Side-chain replacements in a minibinder for GreA

The target is the bacterial transcription elongation factor GreA.

Target sequence: MDPSSMADDETVYMTEEGLEELKEELHQLKTEERSRIADEIAEARAKGDLSENAEYDAAKEEQGKLEARIKQIEDTIARARIVDESTVDDSKAYILSDVTVENLDTGDEQTFTLVSEEEANISENKISVDSPIGEGLLAQEEGDEVSIDVPAGTVHFKIKDISR

Starting binder: SIKYLEQFSIKLALIISDPNSVKHVPENFELLKNAILKMSKKNKKRALEVVQKVLKERKDLDPKIRKMLERVVKVLKVEIKLSPDGDDDDQ

Co-folded model of the target and the binder:
């Protein structure tokens, strides 16, 4: 199946460390979390009437979220490509780029480091290339203007600098 | 000014879209709180509406993120009550 309209089938770029962290998370989810949630479901079922059992409903919801997360990580790993810094086109924003933007509505400047999902840390200004803002900045050039939808409206950035 | 509402909105968007945010709840809460403390009363009310909408519409939020955002709602409600009325305008 090719769900190109719903799921991005493109290559996911990351560091070797990011890939290893994803593999570790996947292992933990498939072993520890899967068993824990299965135990919660079994415990809720032992309490009787499932049609009005809030514990069972909550455990099933957690199971669905767990399995979705597992699939997401597996898909990411399958599409992963390790970034070789020597082949990066310096004129465009890629993973590991530091992108300085001006907020056209406020005049503020800020710098984002584009990273893999696993390496994201918002307090360090490391944002995932899969986030709405990261997606908007990826492959752009200095001077480009982007509009990005966020919960309170649309943010308008002008790319002032791209460095690595 | 609108500057801090936009900073808040950007951080909120990043927090709710990034699966890694569960690892950084204290830091992410402080980022949102710091923006709130600098907003006008008008913009705090707007931020409250936005967070409440996210909590209502995003049933898929990780429980840790949902709990953090519920805490953000409590901060906003307190800060709105403490804000001067003259702070509601374009001042």
């Amino acid at each position: 199946m090719d769900p190109s309209s719903m799921a991005d089938d493109e290559t996911v770029y990351m560091t070797e460390e990011g890939l290893e962290e994803l593999k570790e998370e996947l292992h933990q989810l498939k072993t520890e979390e899967r068993s824990r949630i299965a135990d919660e479901i079994a415990e809720a079922r032992a309490k009787g009437d499932l049609s009005e059992n809030a514990e069972y409903d909550a455990a099933k919801e957690e199971q669905g979220k767990l399995e979705a997360r597992i699939k997401q990580i597996e898909d990411t790993i399958a599409r992963a490509r390790i970034v070789d810094e020597s082949t990066v086109d310096d004129s465009k924003a890629y993973i590991l780029s530091d992108v300085t933007v001006e907020n056209l509505d406020t005049g503020d400047e800020q710098t984002f480091t584009l990273v893999s999902e696993e390496e994201a840390n918002i307090s360090e200004n490391k944002i995932s290339v899969d986030s709405p803002i990261g997606e908007g900045l990826l492959a752009q050039e200095e001077g480009d203007e982007v509009s990005i939808d966020v919960p309170a409206g649309t943010v308008h950035f002008k790319i002032k600098d791209i460095s690595r | 000014s609108i500057k801090y509402l936009e900073q808040f909105s950007i951080k909120l968007a990043l927090i709710i879209s990034d699966p890694n945010s569960v690892k950084h709840v204290p830091e992410n809460f402080e980022l949102l709180k710091n923006a709130i403390l600098k907003m006008s009363k008008k913009n705090k009310k707007r931020a409250l509406e936005v967070v409440q909408k996210v909590l209502k519409e995003r049933k898929d939020l990780d429980p840790k993120i949902r709990k953090m955002l519920e805490r953000v709602v409590k901060v906003l409600k307190v800060e709105i009550k403490l804000s001067p009325d003259g702070d509601d305008d374009d001042q």

All structures and effects here are computed predictions, and none is confirmed by experiment.

The first design makes the replacement I10F in the binder's first helix, where Ile10 rests against the target's Ile133, Val155 and Phe157. Predicted affinity decreases, so the starting binder remains the running best. The ring keeps these partners and adds target Phe112, but binder Lys3 loses its packing against target Asp108, suggesting that the extra bulk nudges the helix.

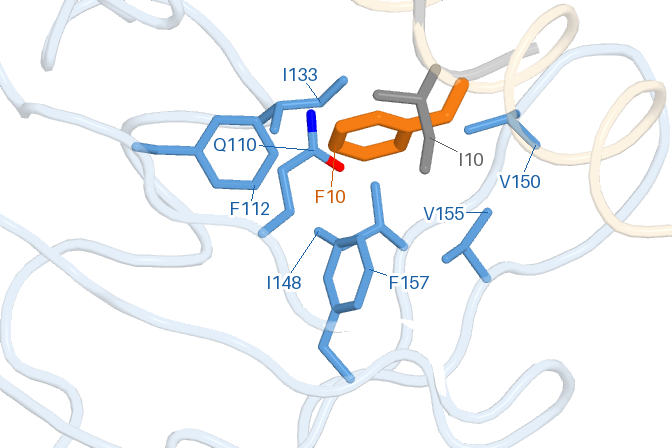
I10F near target Phe112, Ile133, Val155 and Phe157, with the old side chain gray, the new one orange and target residues blue. Each close-up shows one of several predicted models, with close polar atoms joined by dashes; the discussion ignores those that don't recur across predictions.

In K3R+A13H, Lys3 initially touches target Thr106 and forms a salt bridge with Asp108, while Ala13 lies against target Val150 and Pro151. The pair is predicted to destabilize the complex. Arg3 preserves the bridge, and His13 also reaches target Pro132 and Ile133, perhaps crowding binder Ile10, which loses Ile133.

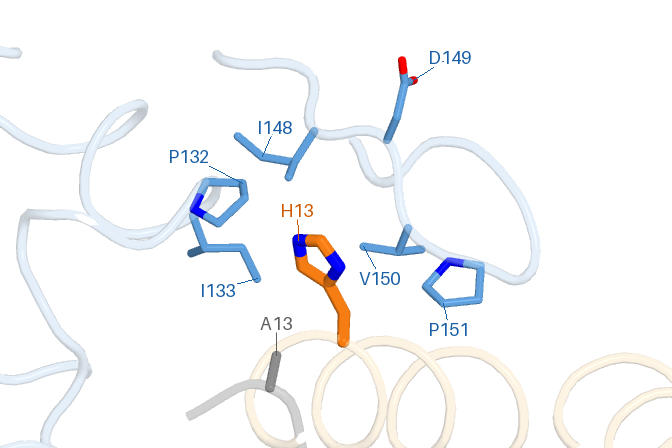
A13H among target Pro132, Ile133, Val150 and Pro151.

E6M replaces a glutamate that hydrogen-bonds to target Asn103, touches Thr106 and lies near Asp105. Predicted binding is improved, and this design becomes the running best. Methionine meets target Thr106 and Val155; nonpolar contact and relief from charge repulsion probably outweigh the lost hydrogen bond.

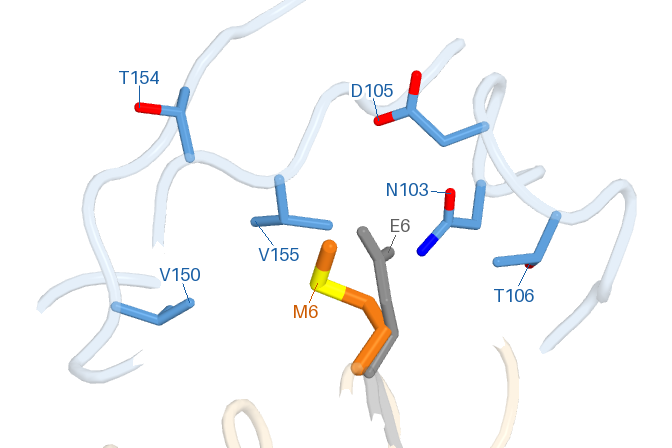
E6M beside target Asn103, Asp105, Thr106 and Val155.

A13G+N28M alters the alanine against target Val150 and Pro151 and a second-helix asparagine that grazes target Ile122 and Ser123. Predicted binding is essentially unchanged, and neither replacement is kept. Glycine gives up most of alanine's contact, a loss that Met28 may offset by settling against target Ile122.

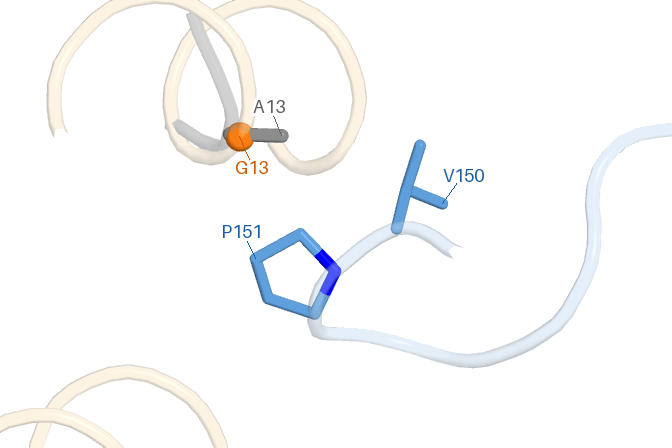
A13G opposite target Val150 and Pro151.

Next comes K3Y+N20D, where Lys3 touches target Asp108 and Asn20 hydrogen-bonds to the target backbone at Glu118 and Ala120. Predicted affinity decreases sharply. Tyr3 still touches Asp108, but Asp20 keeps only the Glu118 bond. Both replacements make the binder more negative beside acidic target residues, a plausible source of the penalty.

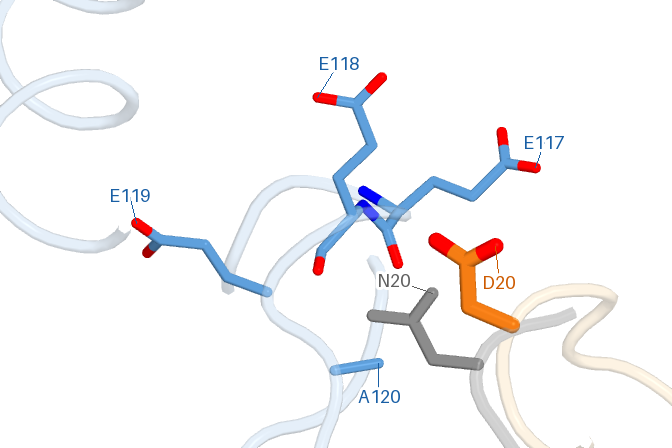
N20D beside target Glu117, Glu118, Glu119 and Ala120.

Q7Y+N28I removes a glutamine hydrogen-bonded to target Asp108 and the asparagine skimming target Ile122 and Ser123. Predicted binding is greatly reduced. Neither new side chain finds a lasting partner, and fresh hydrogen bonds from binder Lys11 apparently cannot cover the losses.

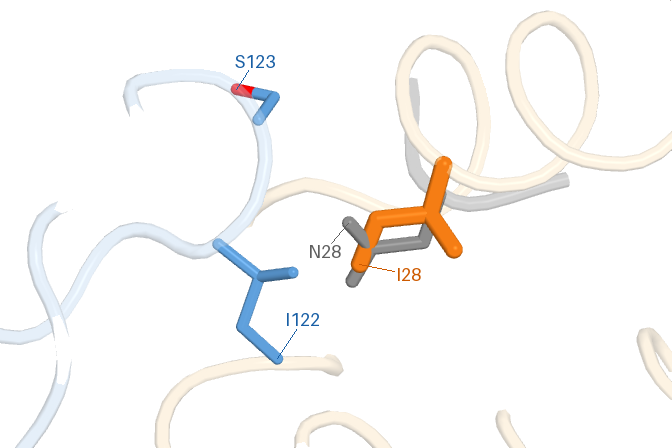
N28I near target Ile122 and Ser123.

Two serines change in S9I+S17H: Ser9 touches target Ala152 and bonds to its backbone, and Ser17 rests on target Pro132. Predicted affinity holds about level, so both serines stay. His17 retains Pro132, while Ile9 meets target Val150 and Ala152, possibly making up for the hydrogen bond with nonpolar contact.

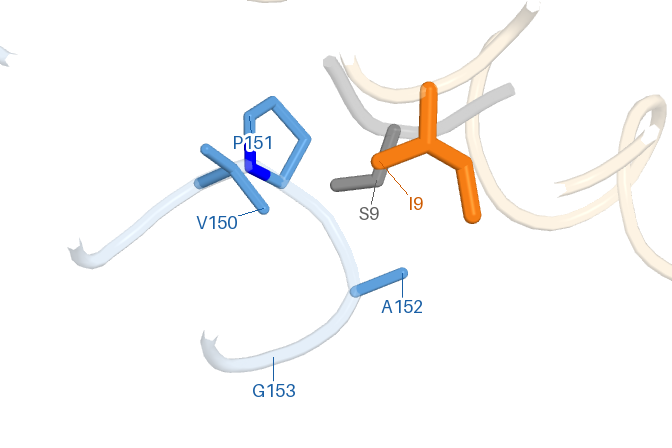
S9I alongside target Val150, Pro151 and Ala152.

S9D+I10K puts charges in place of the same serine and the isoleucine facing target Ile133, Val155 and Phe157. It is predicted to destabilize the complex severely. No reliable binding arrangement emerges, so new contacts are unknown, although burying charges against nonpolar surface is generally costly.

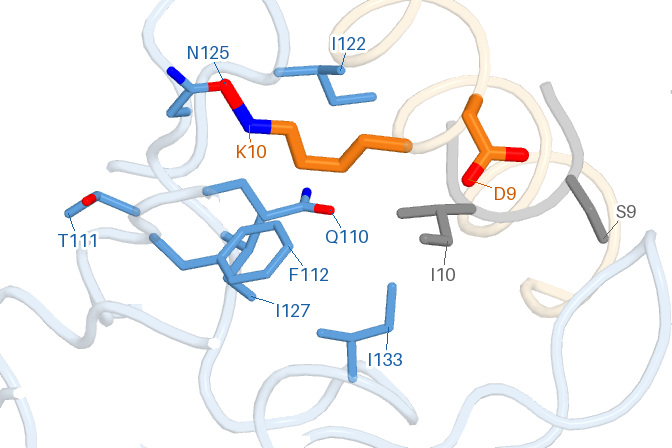
S9D+I10K with target Phe112, Ile122, Ile127 and Ile133.

K3R+L14E changes the lysine beside target Asp108 and a leucine lying against target Ile122, Ile127 and Ile133. Predicted affinity increases, and both replacements join Met6 in the running best. Arg3 forms a salt bridge with Asp108. Glu14 retains the isoleucine contacts and adds hydrogen bonds to target Ser131 and the Ile133 backbone. Either replacement could account for the gain.

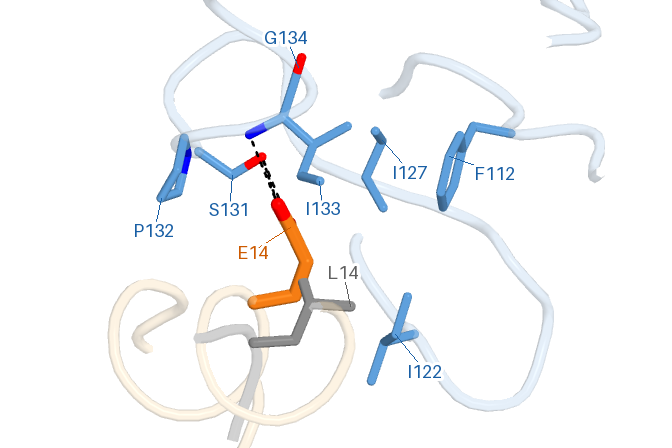
L14E among target Ile122, Ile127, Ser131 and Ile133.

S9Y acts alone on the serine that now touches target Val150 and Ala152 and bonds to the latter's backbone. Predicted binding is much reduced, and the binder cannot be placed with confidence. Since isoleucine appears tolerated here, the ring's size is a likelier cause than the missing bond.

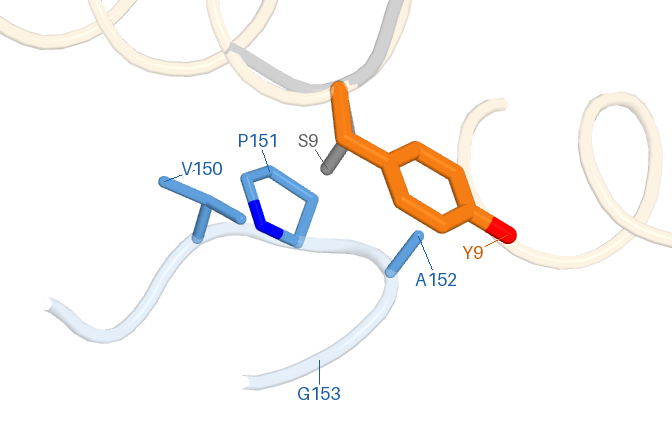
S9Y, overlaid on the earlier pose, near target Val150, Pro151 and Ala152.

In L5W+E27T, the original leucine touches target Ala152 and the glutamate only brushes target Ser123. A large decrease in predicted affinity follows. Neither new residue stays in contact, the binder shifts, and its Gln7 and Ser9 lose their hydrogen bonds. Tryptophan's bulk may be responsible, but its effect is not isolated.

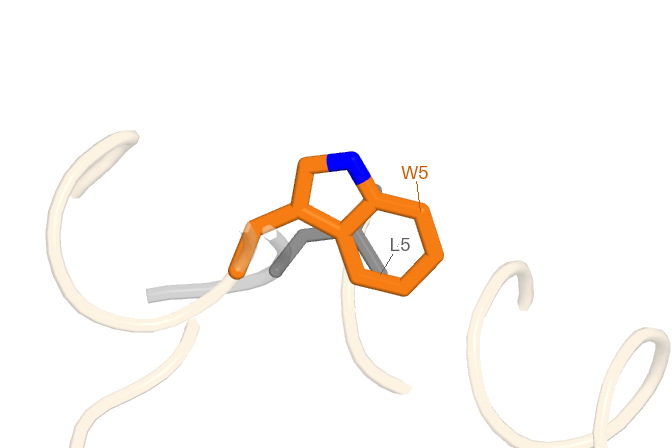
L5W, with the old binder overlaid on the new pose and no target residue close enough to draw.

L12V+L31R replaces Leu12, against target Pro151, and Leu31, against target Ile122 and Ser123. The combination is predicted to destabilize the complex strongly. Valine scarcely reaches Pro151, and arginine bonds to the Ser123 backbone but leaves Ile122. Thinner nonpolar packing at both sites is the likely cost.

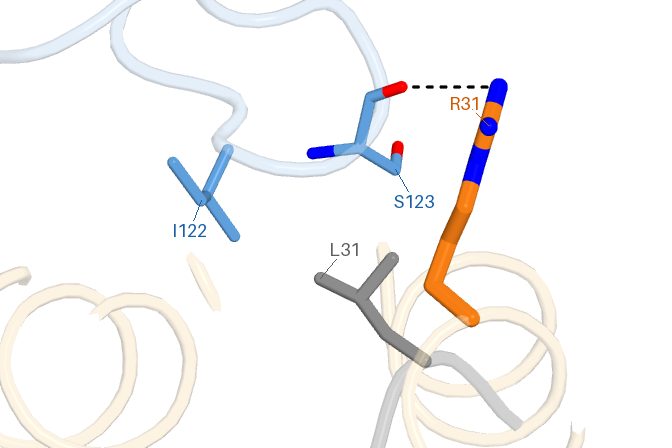
L31R beside target Ile122 and Ser123.

D18S+H24Y changes a loop aspartate at the fringe of target Glu117, Ala120 and Asn121, and a histidine resting on Asn121. The pair is predicted to stabilize the complex and is carried into the running best. Tyr24 keeps the Asn121 contact, while Ser18 and the backbone of binder Asn20 both hydrogen-bond to Glu117. Removing a negative charge may let that glutamate approach, though tyrosine could also contribute.

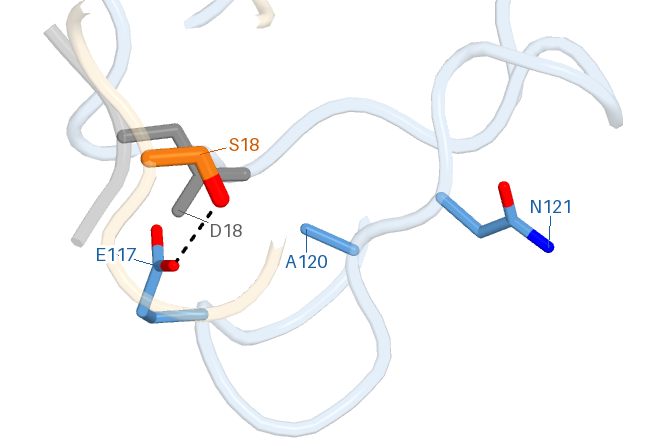
D18S near target Glu117, Ala120 and Asn121.

E14K+I15S replaces the glutamate bonded to target Ser131 and Ile133, along with its neighbor, which leans on target Ile122. Predicted affinity decreases steeply, and no dependable pose is found. Lysine cannot accept hydrogen bonds as glutamate does, and serine offers little nonpolar surface, so both may matter.

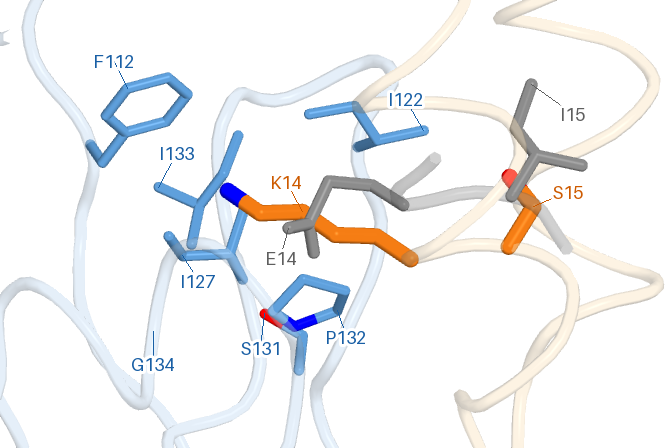
E14K+I15S, overlaid on the earlier pose, near target Ile122, Ser131 and Ile133.

E14R+L31E changes the same glutamate and the leucine covering target Ile122 and Ser123. The design shows greatly reduced predicted binding. Arg14 reaches target Phe112 and bonds to Asn125 but abandons Ser131 and Ile133, while Glu31 hardly meets the target. The new contacts seem a poor exchange for the old.

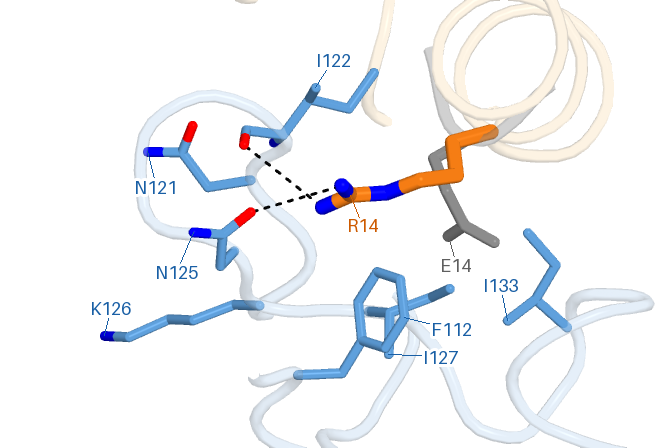
E14R among target Phe112, Ile122, Asn125 and Ile127.

With E14W+I15V, the residues replaced are again Glu14, among the target's isoleucines, and Ile15, on target Ile122. The predicted loss of affinity is large. Tryptophan spreads toward target Ala120 and Ser128 without glutamate's hydrogen bonds or its Ile133 contact, and valine loses touch with the target. The former may be too large and the latter too short.

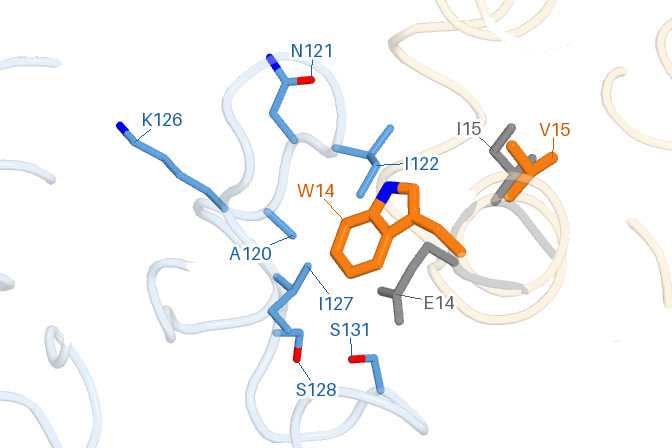
E14W+I15V near target Ala120, Ile122, Ile127 and Ser128, with the old binder overlaid on the new pose.

E14L+S18Q removes the side chains hydrogen-bonded to target Ser131, Ile133 and Glu117. Predicted binding is about the same, and the running best stands. Leu14 keeps the isoleucine contacts, while Gln18 touches target Ser128 and Ser131 and bonds to the Ser128 backbone. Either glutamine compensates or the lost bonds matter little.

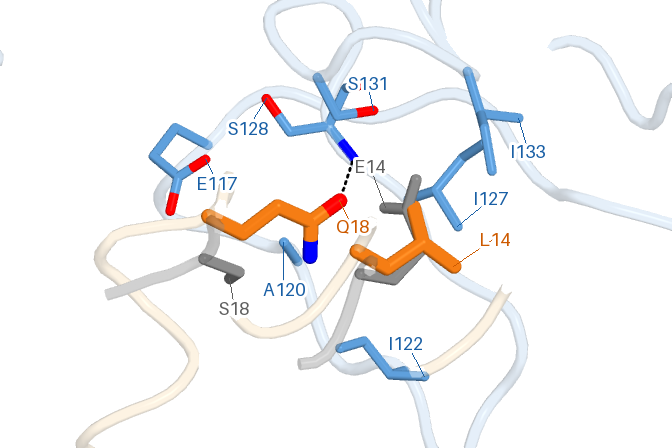
E14L+S18Q with target Glu117, Ile122, Ser128, Ser131 and Ile133.

L5I+Y24S alters the leucine on target Ala152 and the tyrosine on target Asn121. Predicted affinity decreases. Both new side chains only graze those partners, and the lost packing apparently outweighs a new hydrogen bond from binder Arg46 to the Ala152 backbone.

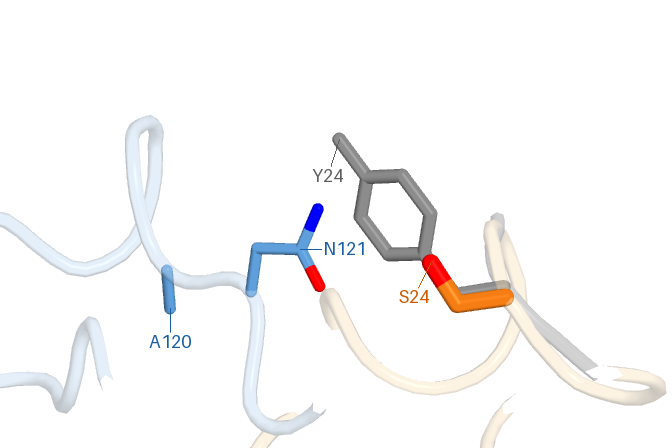
Y24S beside target Ala120 and Asn121.

The best design overall carries K3R+E6M+L14E+D18S+H24Y, and its predicted binding is greatly improved over the start, with a confidently modelled interface.

Final binder: SIRYLMQFSIKLAEIISSPNSVKYVPENFELLKNAILKMSKKNKKRALEVVQKVLKERKDLDPKIRKMLERVVKVLKVEIKLSPDGDDDDQ

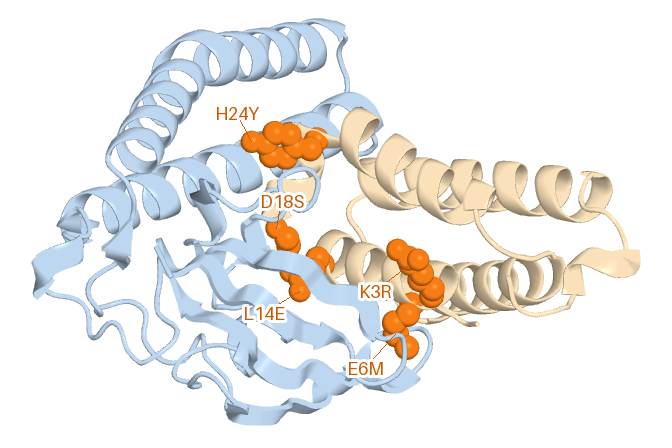
The final complex, with GreA pale blue, the binder pale orange and the replaced side chains as orange spheres.

Against GreA, the predictions favor a nonpolar center built from side chains of modest size. Binder Ile10 fits target Phe112, Ile133, Val155 and Phe157, with binder Met6 alongside. Binder Leu5, Leu12 and a small residue at 13 cover the target's Val150 to Ala152, where position 9 takes serine or possibly isoleucine. Binder Ile15 and Leu31 cover target Ile122, and position 14 suits glutamate or leucine, which both reach target Ile122, Ile127 and Ile133.

Around this center, the predictions favor partners for the target's acidic patches: binder Arg3 and Gln7 at target Asp108, and neutral hydrogen-bonding residues at 18 and 20 near target Glu117 and Glu118, with binder Tyr24 on target Asn121. They disfavor aromatic rings at 9 and 10 and glutamate at 6. Paired replacements, whose individual effects are less certain, also argue against acids at 18 and 20, charges at 9, 10 and 31, lysine, arginine or tryptophan at 14, and shorter side chains at 12, 15 and 24.